# A nanobody against a pentapeptide repeat protein

The target, a pentapeptide repeat-containing protein from Chrysotila carterae, or possibly one domain of it: MMKNADLSEANLEHARLVNADLTEANLAGVSCVLCKMDGSFMPKVNLAGASFFEASVNDAQMMEVNLRDVTFERTSVHNVEFAQAQLQGAKFLMSDVMGSSFKDAKFDSSTAFDELTKNLEQTSFLPQEYLPPPP

The starting nanobody (VHH), our binder: EVQLQESGGGLVQAGGSLRLSCAASGSISSFSQMGWYRQAPGKQREVVAVIFSRGNTEYVDSVKGRFTISRDNAKNTVYLQMNSLKPEDTAVYYCNVVVSSGDAKSEWGKGTLVTVSS

Predicted starting complex, target first:
């Protein structure tokens, strides 16, 4: 149980927060190398500037999460609820977003999905400008 | 391999209701996400409603308050209750599921036509 925890700037390498309740936790700037946050409950969590590398966040509930300037690199991002999340400046690099939902999420010109990020066309409510052209 | 079968489409007058069903060949309790999409003639397929394994739902704004997505794990079925139908709801409706065991996998039904006459 990690409610209201302040883990800002922490090194979470190999951490396992599977199905953790992180409500109102501060995870700004955390380094999440090879970590697992699958199924975590994260409404309104602060993840600004966090870095995920070869991590997994599948099935996480990230409603209203602050994800400004987050990086997801080589990370599994399946079925994540990004409803109303702040994704300004977020980078998705070589990641897999199958089934994730972006309903009313916030984007800006710095938000990017690189060409190696998979399954953008299998997301919900992603703005059309990020979708690959039809085959 | 999961197979999906939609049913419940048809011709209905504006203001009417339809209930779409999507039966899966396996247990839907293992699916991370299920959803309904639609494609009107000459347009790209778009999301209508999504239900997550934990029960949260999301809807495109044009159907919010009129459509309800639900799931019945005992029947391996996802539903779309469509009330107050409008001609602009006319489309082929597709069921979709996402399974996140191993490599994530998305499966689609063949679609069911809904026609709403004015």
């Amino acid at each position: 149980m990690m409610k209201n925890a302040d883990l800002s700037e922490a090194n979470l390498e190999h951490a396992r927060l599977v199905n953790a309740d992180l409500t109102e936790a501060n995870l700004a700037g955390v380094s999440c190398v090879l970590c697992k946050m699958d199924g975590s409950f994260m409404p309104k969590v602060n993840l600004a500037g966090a870095s995920f590398f070869e991590a997994s966040v599948n099935d996480a509930q990230m409603m209203e999460v602050n994800l400004r300037d987050v990086t997801f690199e080589r990370t599994s991002v399946h079925n994540v609820e990004f409803a109303q999340a702040q994704l300004q400046g977020a980078k998705f690099l070589m990641s897999d977003v199958m089934g994730s939902s972006f309903k009313d999420a916030k984007f800006d010109s710095s938000t990017a999905f690189d060409e190696l990020t998979k399954n953008l066309e299998q997301t919900s409510f992603l703005p059309q400008e990020y979708l690959p052209p039809p085959p | 391999e999961v197979q999906l079968q939609e049913s419940g489409g048809g011709l209905v007058q504006a203001g009417g209701s339809l209930r779409l069903s999507c039966a899966a060949s396996g247990s839907i309790s293992s699916f991370s996400q299920m959803g309904w999409y639609r494609q009107a003639p000459g347009k790209q397929r778009e999301v209508v409603a999504v239900i997550f394994s934990r029960g949260n739902t999301e809807y495109v704004d044009s159907v919010k308050g009129r459509f309800t997505i639900s799931r019945d794990n005992a029947k391996n079925t996802v539903y779309l209750q469509m009330n107050s139908l409008k001609p602009e709801d006319t489309a082929v409706y597709y069921c979709n599921v996402v399974v996140s065991s191993g490599d994530a996998k998305s499966e689609w039904g063949k679609g069911t036509l809904v026609t709403v006459s004015s």

The site lies on target loops and includes acidic Asp59 and Glu81, polar Asn79 and Ser124, basic Lys103, and hydrophobic Met98 and Phe125. Target residues are identified as such throughout, and all others belong to the binder. Numbering is sequential along each chain and follows no antibody scheme. All structures and binding outcomes here are computed, and none has been measured. Each trial mutates the running best, initially the starting nanobody, and is compared with it.

## Around target Asn79 and Gly99

Trial 1 is Q33D/V50H. Gln33 in CDR1 lies against target Gly99 and hydrogen-bonds to its backbone, while Val50 in CDR2 grazes target Ser124. The variant probably binds much less strongly. No reliable pose emerges, so any explanation is tentative, but the shorter aspartate cannot ordinarily donate the backbone hydrogen bond.

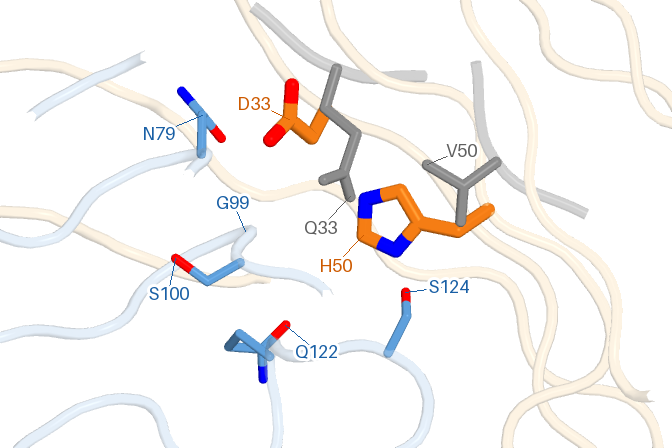
Q33D/V50H near target Asn79, Gly99 and Ser124, with old side chains in gray, new ones in orange and target residues in blue. Dashes in these pictures mark polar contacts in a single prediction; the text goes by what most predictions agree on, which may be fewer bonds.

Trial 2 is S32G/N96G. Ser32 hydrogen-bonds to target Asp59 and Asn79, and Asn96 brushes target Gln122. The complex is predicted to be about equally stable, and the running best is unchanged. Gly32 keeps only faint contact, Gly96 has none that persists, and Tyr37 loses its hydrogen bond to target Ser124. These bonds may contribute little, perhaps because water can replace them.

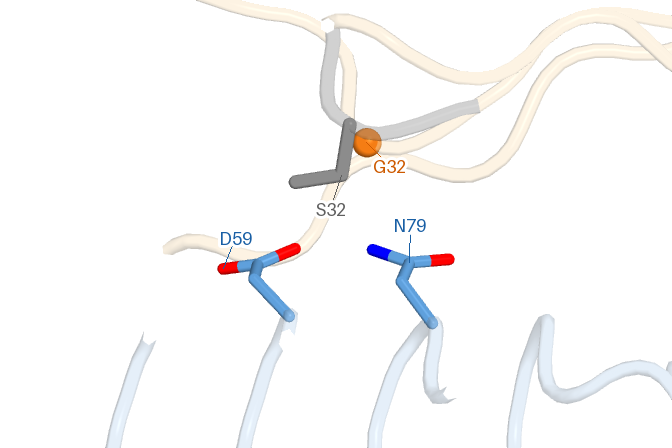
S32G beside target Asp59 and Asn79.

Trial 3 is F52M/S100A. Phe52 rests against target Glu81, and Ser100 in CDR3 skims target Asp59, His78 and Asn79. The predicted interaction suffers greatly, and the variant cannot be placed with confidence. Losing the rigid phenyl ring is a plausible cause, although neither mutation is tested alone.

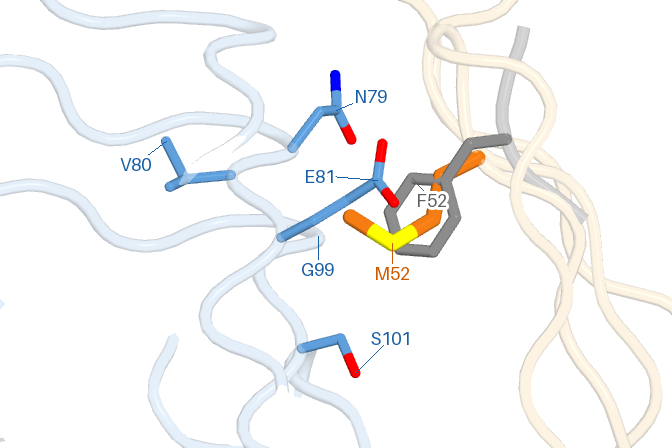
F52M, laid onto the earlier design's pose, near target Asn79, Glu81 and Ser101.

## The Glu81 side of the site and its neighbors

Trial 4 is N56S/V98I. Asn56 hydrogen-bonds to target Gln61 and Glu81, while Val98 sits against target Asn79 and Met98. The pair leaves the nanobody a stronger binder in the prediction, and both mutations enter the running best. Ser56 keeps the bond to target Glu81, and Ile98 still meets target Met98. A larger hydrophobic side chain may suit the methionine, but the contacts alone do not explain the gain.

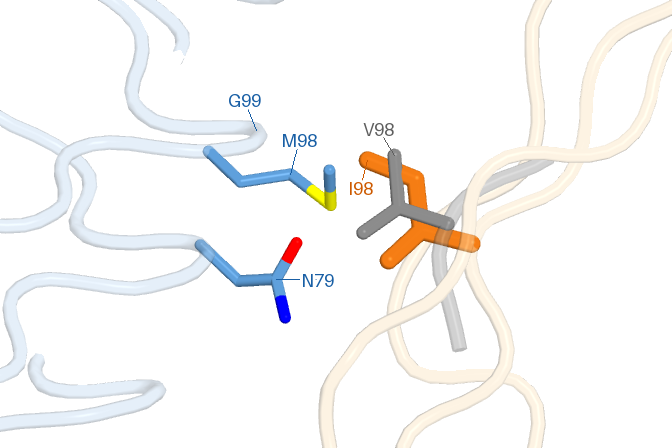
V98I beside target Asn79, Met98 and Gly99.

Trial 5 is R54H/S56K. Arg54 touches target Gln61 and hydrogen-bonds to target Asn19 and the backbone of target Gly39. Ser56 bonds to target Glu81. Predicted binding is reduced. His54 now hydrogen-bonds to that glutamate and Lys56 forms a salt bridge with it, but these apparently fail to repay the loss of arginine's contacts. An exposed salt bridge often yields little, since both charges must shed water.

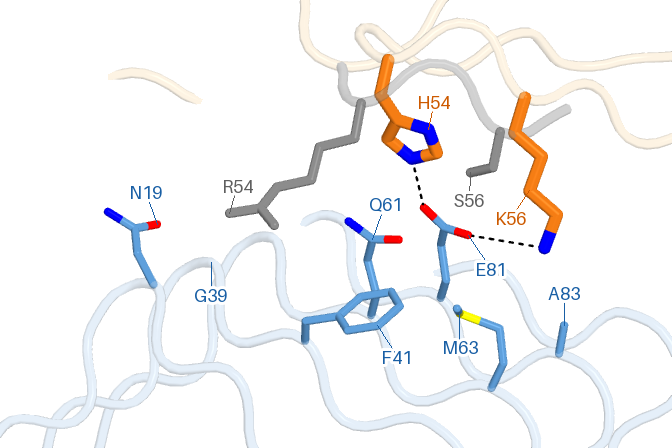
R54H/S56K with target Asn19, Gly39, Gln61 and Glu81.

Trial 6 is Q33K/R54W. It replaces the same arginine, along with the glutamine bonded to the backbone of target Gly99. Predicted affinity increases, and both mutations are carried forward. Lys33 preserves the backbone bond and adds one to target Ser124. Trp54 gives up arginine's hydrogen bonds but lies against target Asp59 and Gln61 and bonds to target Glu81. Nearby, Glu58 settles against target Lys103 and Phe125, and the Tyr59 backbone bonds to that lysine. Lysine's reach and tryptophan's broad ring, larger than histidine's, may both help.

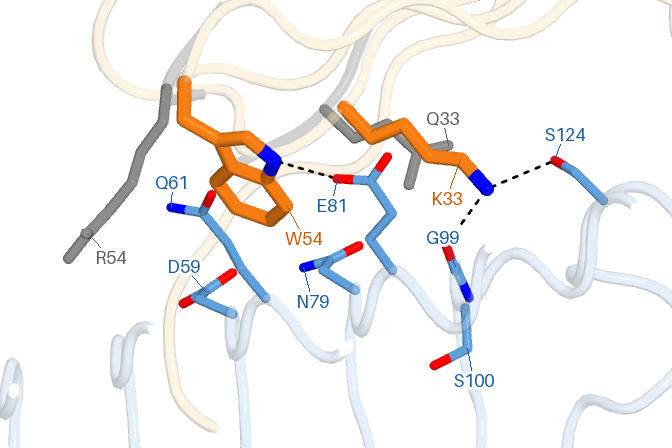
Q33K/R54W with target Asp59, Gln61, Glu81, Gly99 and Ser124.

Trial 7 is V50I/F52H. Val50 lightly touches target Ser124 and Phe125, while Phe52 lies across target Asn79, Glu81 and Ser101. The variant probably binds far less strongly. Ile50 makes only glancing contacts, and His52 retains just target Glu81. The smaller, more polar ring may fill this space poorly.

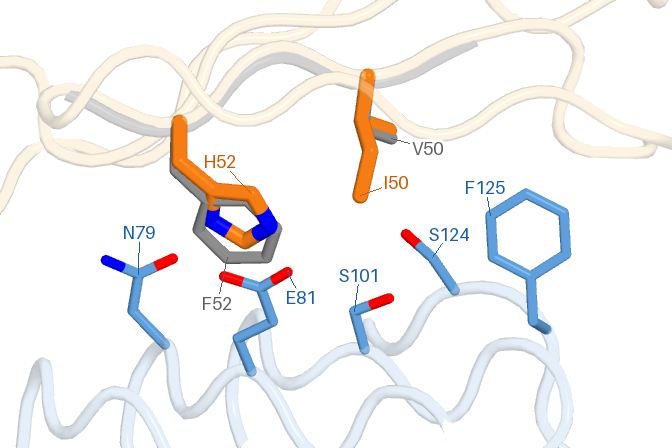
V50I/F52H with target Asn79, Glu81, Ser101, Ser124 and Phe125.

Trial 8 is S56G/G102A. Ser56 bonds to target Glu81, and Gly102 has no lasting contact. The modelled complex is about equally stable, so neither mutation is kept. Gly56 loses contact, Ala102 brushes target His78, and Trp54 leans against target Glu81. The serine's bond seems dispensable, perhaps because tryptophan also engages the glutamate.

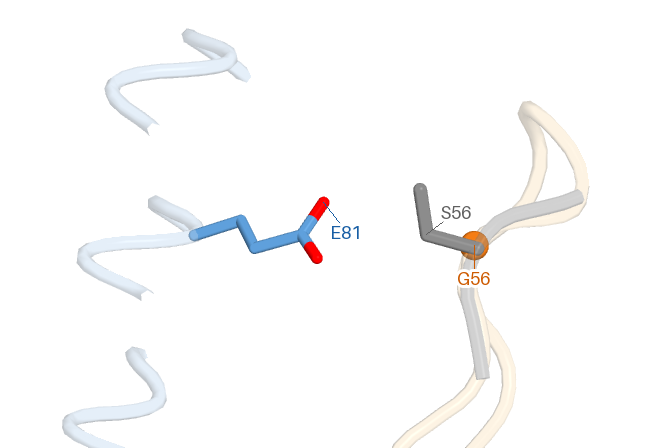
S56G beside target Glu81.

## From target Met98 to Phe125

Trial 9 is V50F/S106Y. Val50 sits just within reach of target Ser124 and Phe125, while Ser106 touches target Met98 and hydrogen-bonds to target Gln122. The predicted interaction suffers. Phe50 presses against target Ser101, Ser124 and Phe125, and Tyr106 touches both of serine's partners without the hydrogen bond. Ser100 gains a bond to target Asp59, but Lys33 loses its bond to target Ser124, Ser32 and Phe52 lose contacts, and Lys64 approaches the like charge of target Lys103. The added bulk may displace its neighbors.

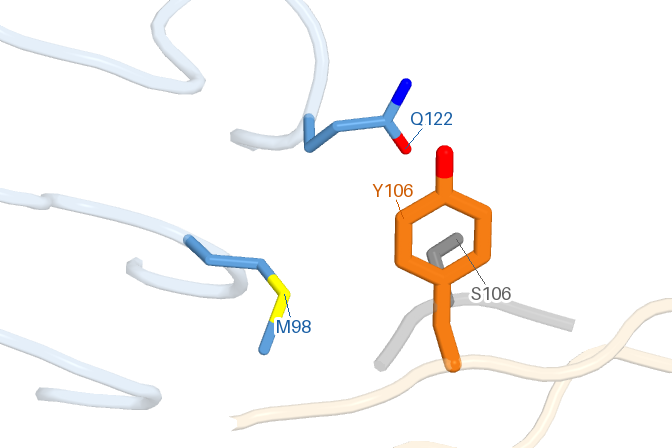
S106Y beside target Met98 and Gln122.

Trial 10 is F52Q/E58N. Phe52 spans target Asn79, Glu81 and Ser101. Glu58 hydrogen-bonds to target Ser101 and touches target Lys103 and Phe125, close to the like charge of target Glu81. The pair is predicted to leave a much weaker binder, with no dependable pose. Any relief of charge repulsion seems outweighed by losing the ring, glutamate's contacts, or both.

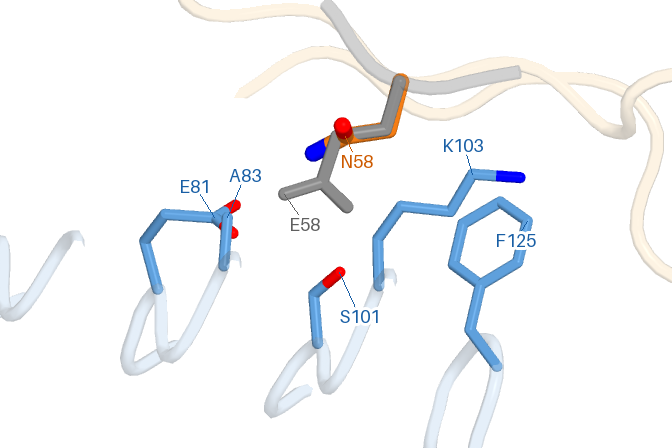
E58N with target Glu81, Ser101, Lys103 and Phe125.

## CDR3 and the center of the interface

Trial 11 is V99S/S101G, at two CDR3 residues that make no persistent contact with the target. Predicted binding is greatly enhanced, and both mutations join the running best. The Ser99 backbone hydrogen-bonds to target Asn79, and the Gly101 backbone to target Asp59 and His78. Ile98 loses contact with target Gly99, and Ala104 with target Met98. Smaller residues probably let the loop adopt a shape that presents its main chain to the target.

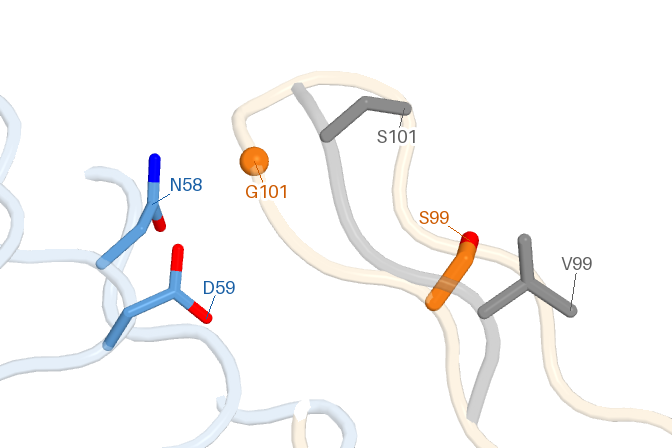
V99S/S101G near target Asn58 and Asp59.

Trial 12 is K33Y/G101Y. Lys33 bonds to target Ser124 and the backbone of target Gly99, while Gly101 makes its new backbone bonds. Predicted affinity decreases sharply. Tyr33 keeps the bond to target Ser124 but loses the backbone one, and Tyr101 makes no sustained contact. This fits the idea that the loop needs glycine's small size or flexibility, though the loss of lysine may also matter.

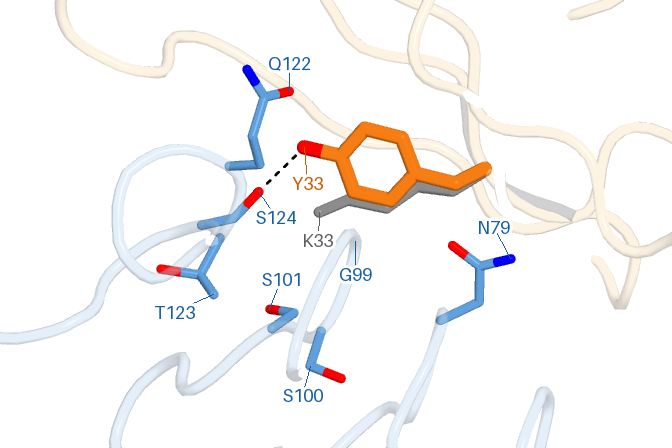
K33Y with target Asn79, Gly99 and Ser124.

## The patch around target Ser101 and Ser124

Trial 13 is K33N/E58L. It replaces the lysine that bridges target Gly99 and Ser124 and the glutamate bonded to target Ser101. The variant probably binds much less strongly. Asn33 retains only the backbone bond, apparently too short to span both partners. Leu58 touches target Lys103 and Phe125 but cannot hydrogen-bond through its side chain, and Tyr37 loses its bond to target Ser124.

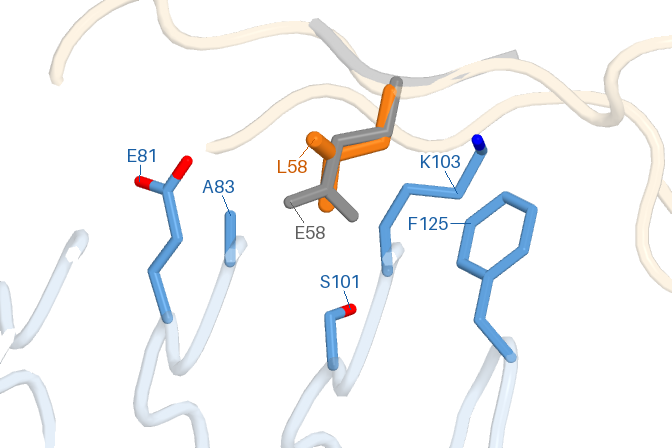
E58L with target Glu81, Ser101, Lys103 and Phe125.

Trial 14 is V50W/E58I, changing the valine that skims target Ser124 and Phe125 and the same glutamate. The complex is predicted to be far less stable. Trp50 lies against target Gly99 and Ser124, and Lys33 loses its bond to the latter, which suggests crowding. Ile58 keeps the contacts with target Lys103 and Phe125 but lacks the bond to target Ser101.

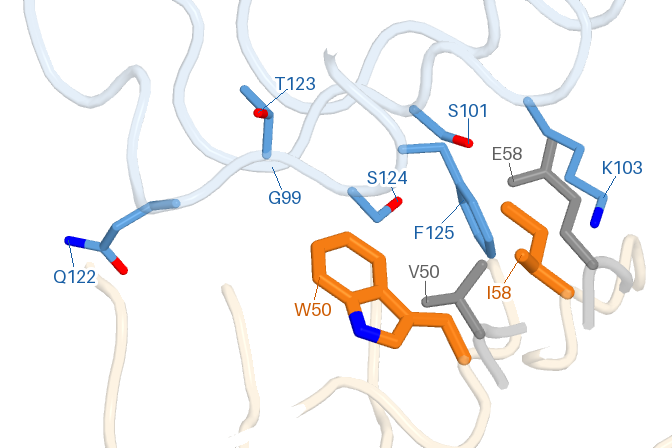
V50W/E58I with target Gly99, Ser101, Lys103, Ser124 and Phe125.

Trial 15 is V50Y/E58M, again at the lightly engaged valine and the glutamate bonded to target Ser101. The modelled interaction suffers badly. Tyr50 takes over that bond and touches target Ser124 and Phe125, while Met58 holds only target Lys103. Supplying the bond from elsewhere is apparently not enough. The ring may be too large, or glutamate's charge may matter beside the target lysine.

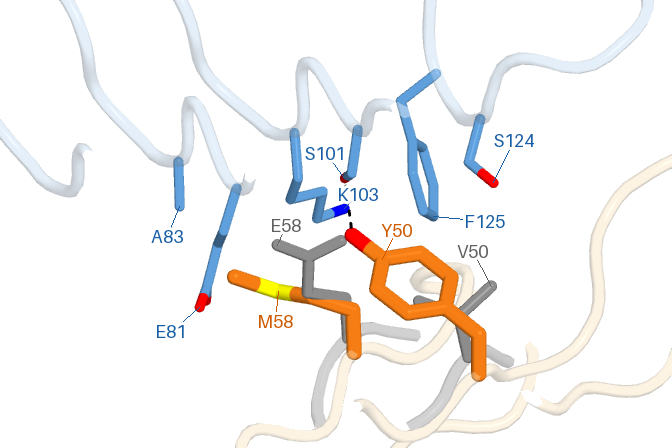
V50Y/E58M with target Ser101, Lys103, Ser124 and Phe125.

## Around target His78, Asn79 and Glu81

Trial 16 is S100H/G102M. Ser100 grazes target Asp59 and Asn79, and Gly102 grazes target Asn58, Ser76 and His78. The pair leaves a roughly equally good binder in the prediction and is not retained. His100 rests on target Asp59, Met102 on target Ser76, and Ile98 reaches target Asn79. These contacts may be too exposed to add much.

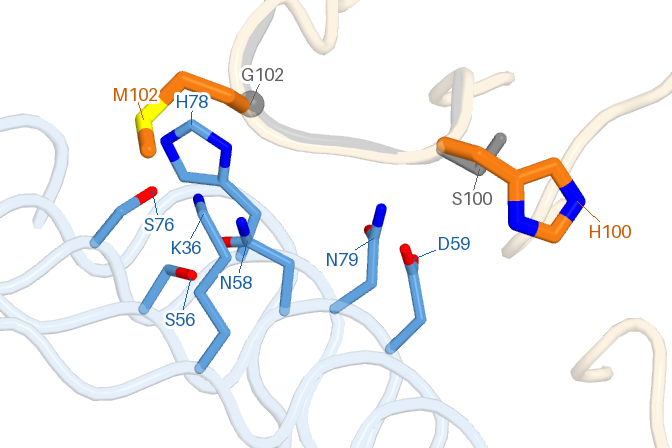
S100H/G102M with target Asn58, Asp59, Ser76, His78 and Asn79.

Trial 17 is K33H/I98L. Lys33 links target Gly99 and Ser124, and Ile98 sits against target Met98. Predicted binding is greatly reduced. His33 trades lysine's hydrogen bonds for one to target Asn79, while Leu98 spreads onto target Asn79 and Gly99. Ser99, Gly101 and Ser106 lose their bonds to target Asn79, Asp59 and Gln122, respectively, so either mutation may have shifted CDR3.

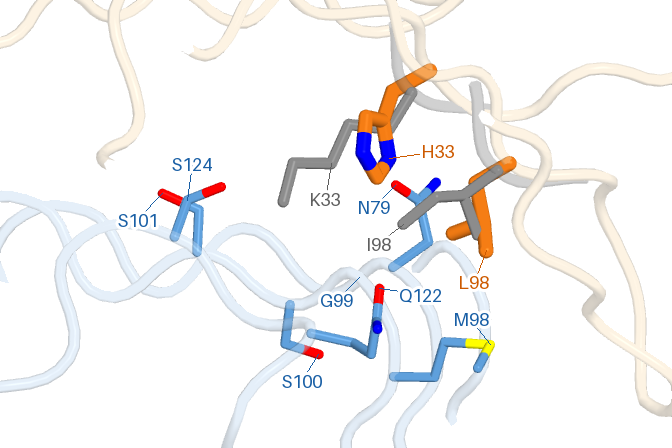
K33H/I98L with target Asn79, Met98, Gly99, Gln122 and Ser124.

Trial 18 is F52Y/E58F. Phe52 lies against target Glu81 and Ser101, and Glu58 bonds to that serine beside target Lys103 and Phe125. Predicted affinity falls steeply, and no trustworthy pose is found. Tyrosine preserves the ring, so either its hydroxyl fits poorly or the loss of glutamate dominates.

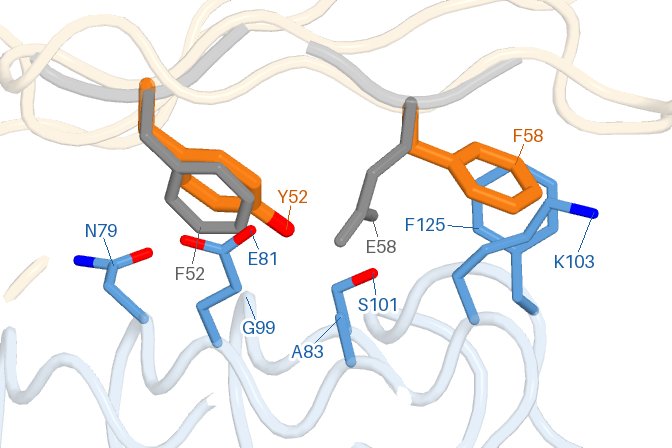
F52Y/E58F, laid onto the earlier design's pose, with target Glu81, Ser101, Lys103 and Phe125.

## What the target asks of a binder

The overall best comes from trial 11 and carries Q33K/R54W/N56S/V98I/V99S/S101G. It has a confidently modelled interface and is predicted to bind far more strongly than the starting nanobody.

Its sequence: EVQLQESGGGLVQAGGSLRLSCAASGSISSFSKMGWYRQAPGKQREVVAVIFSWGSTEYVDSVKGRFTISRDNAKNTVYLQMNSLKPEDTAVYYCNVISSGGDAKSEWGKGTLVTVSS

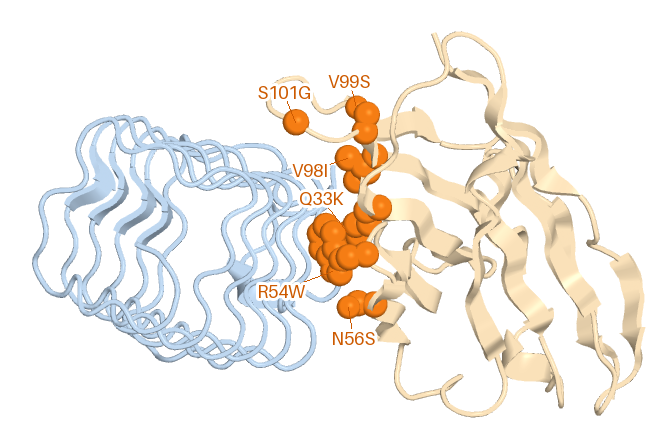
The final complex, with the target in pale blue, the binder in pale orange and side chains that differ from the start as orange spheres.

Because mutations come in pairs, preferences at single positions remain inferences. The predictions favor a long hydrogen-bond donor, lysine, at binder position 33 to span target Gly99 and Ser124. They favor phenylalanine at 52 and tryptophan at 54 around target Glu81, and glutamate at 58 beside target Ser101 and Lys103, despite the neighboring negative charge. In CDR3 they favor isoleucine at 98 against target Met98, with small residues at 99 and 101 that let the backbone bond to target Asp59, His78 and Asn79.

Position 56 accepts serine or glycine, and positions 32, 100 and 102 appear tolerant. The predictions argue against enlarging Val50, placing a bulky residue at 101, or giving up Lys33, Phe52 or Glu58, especially where extra bulk displaces existing hydrogen bonds.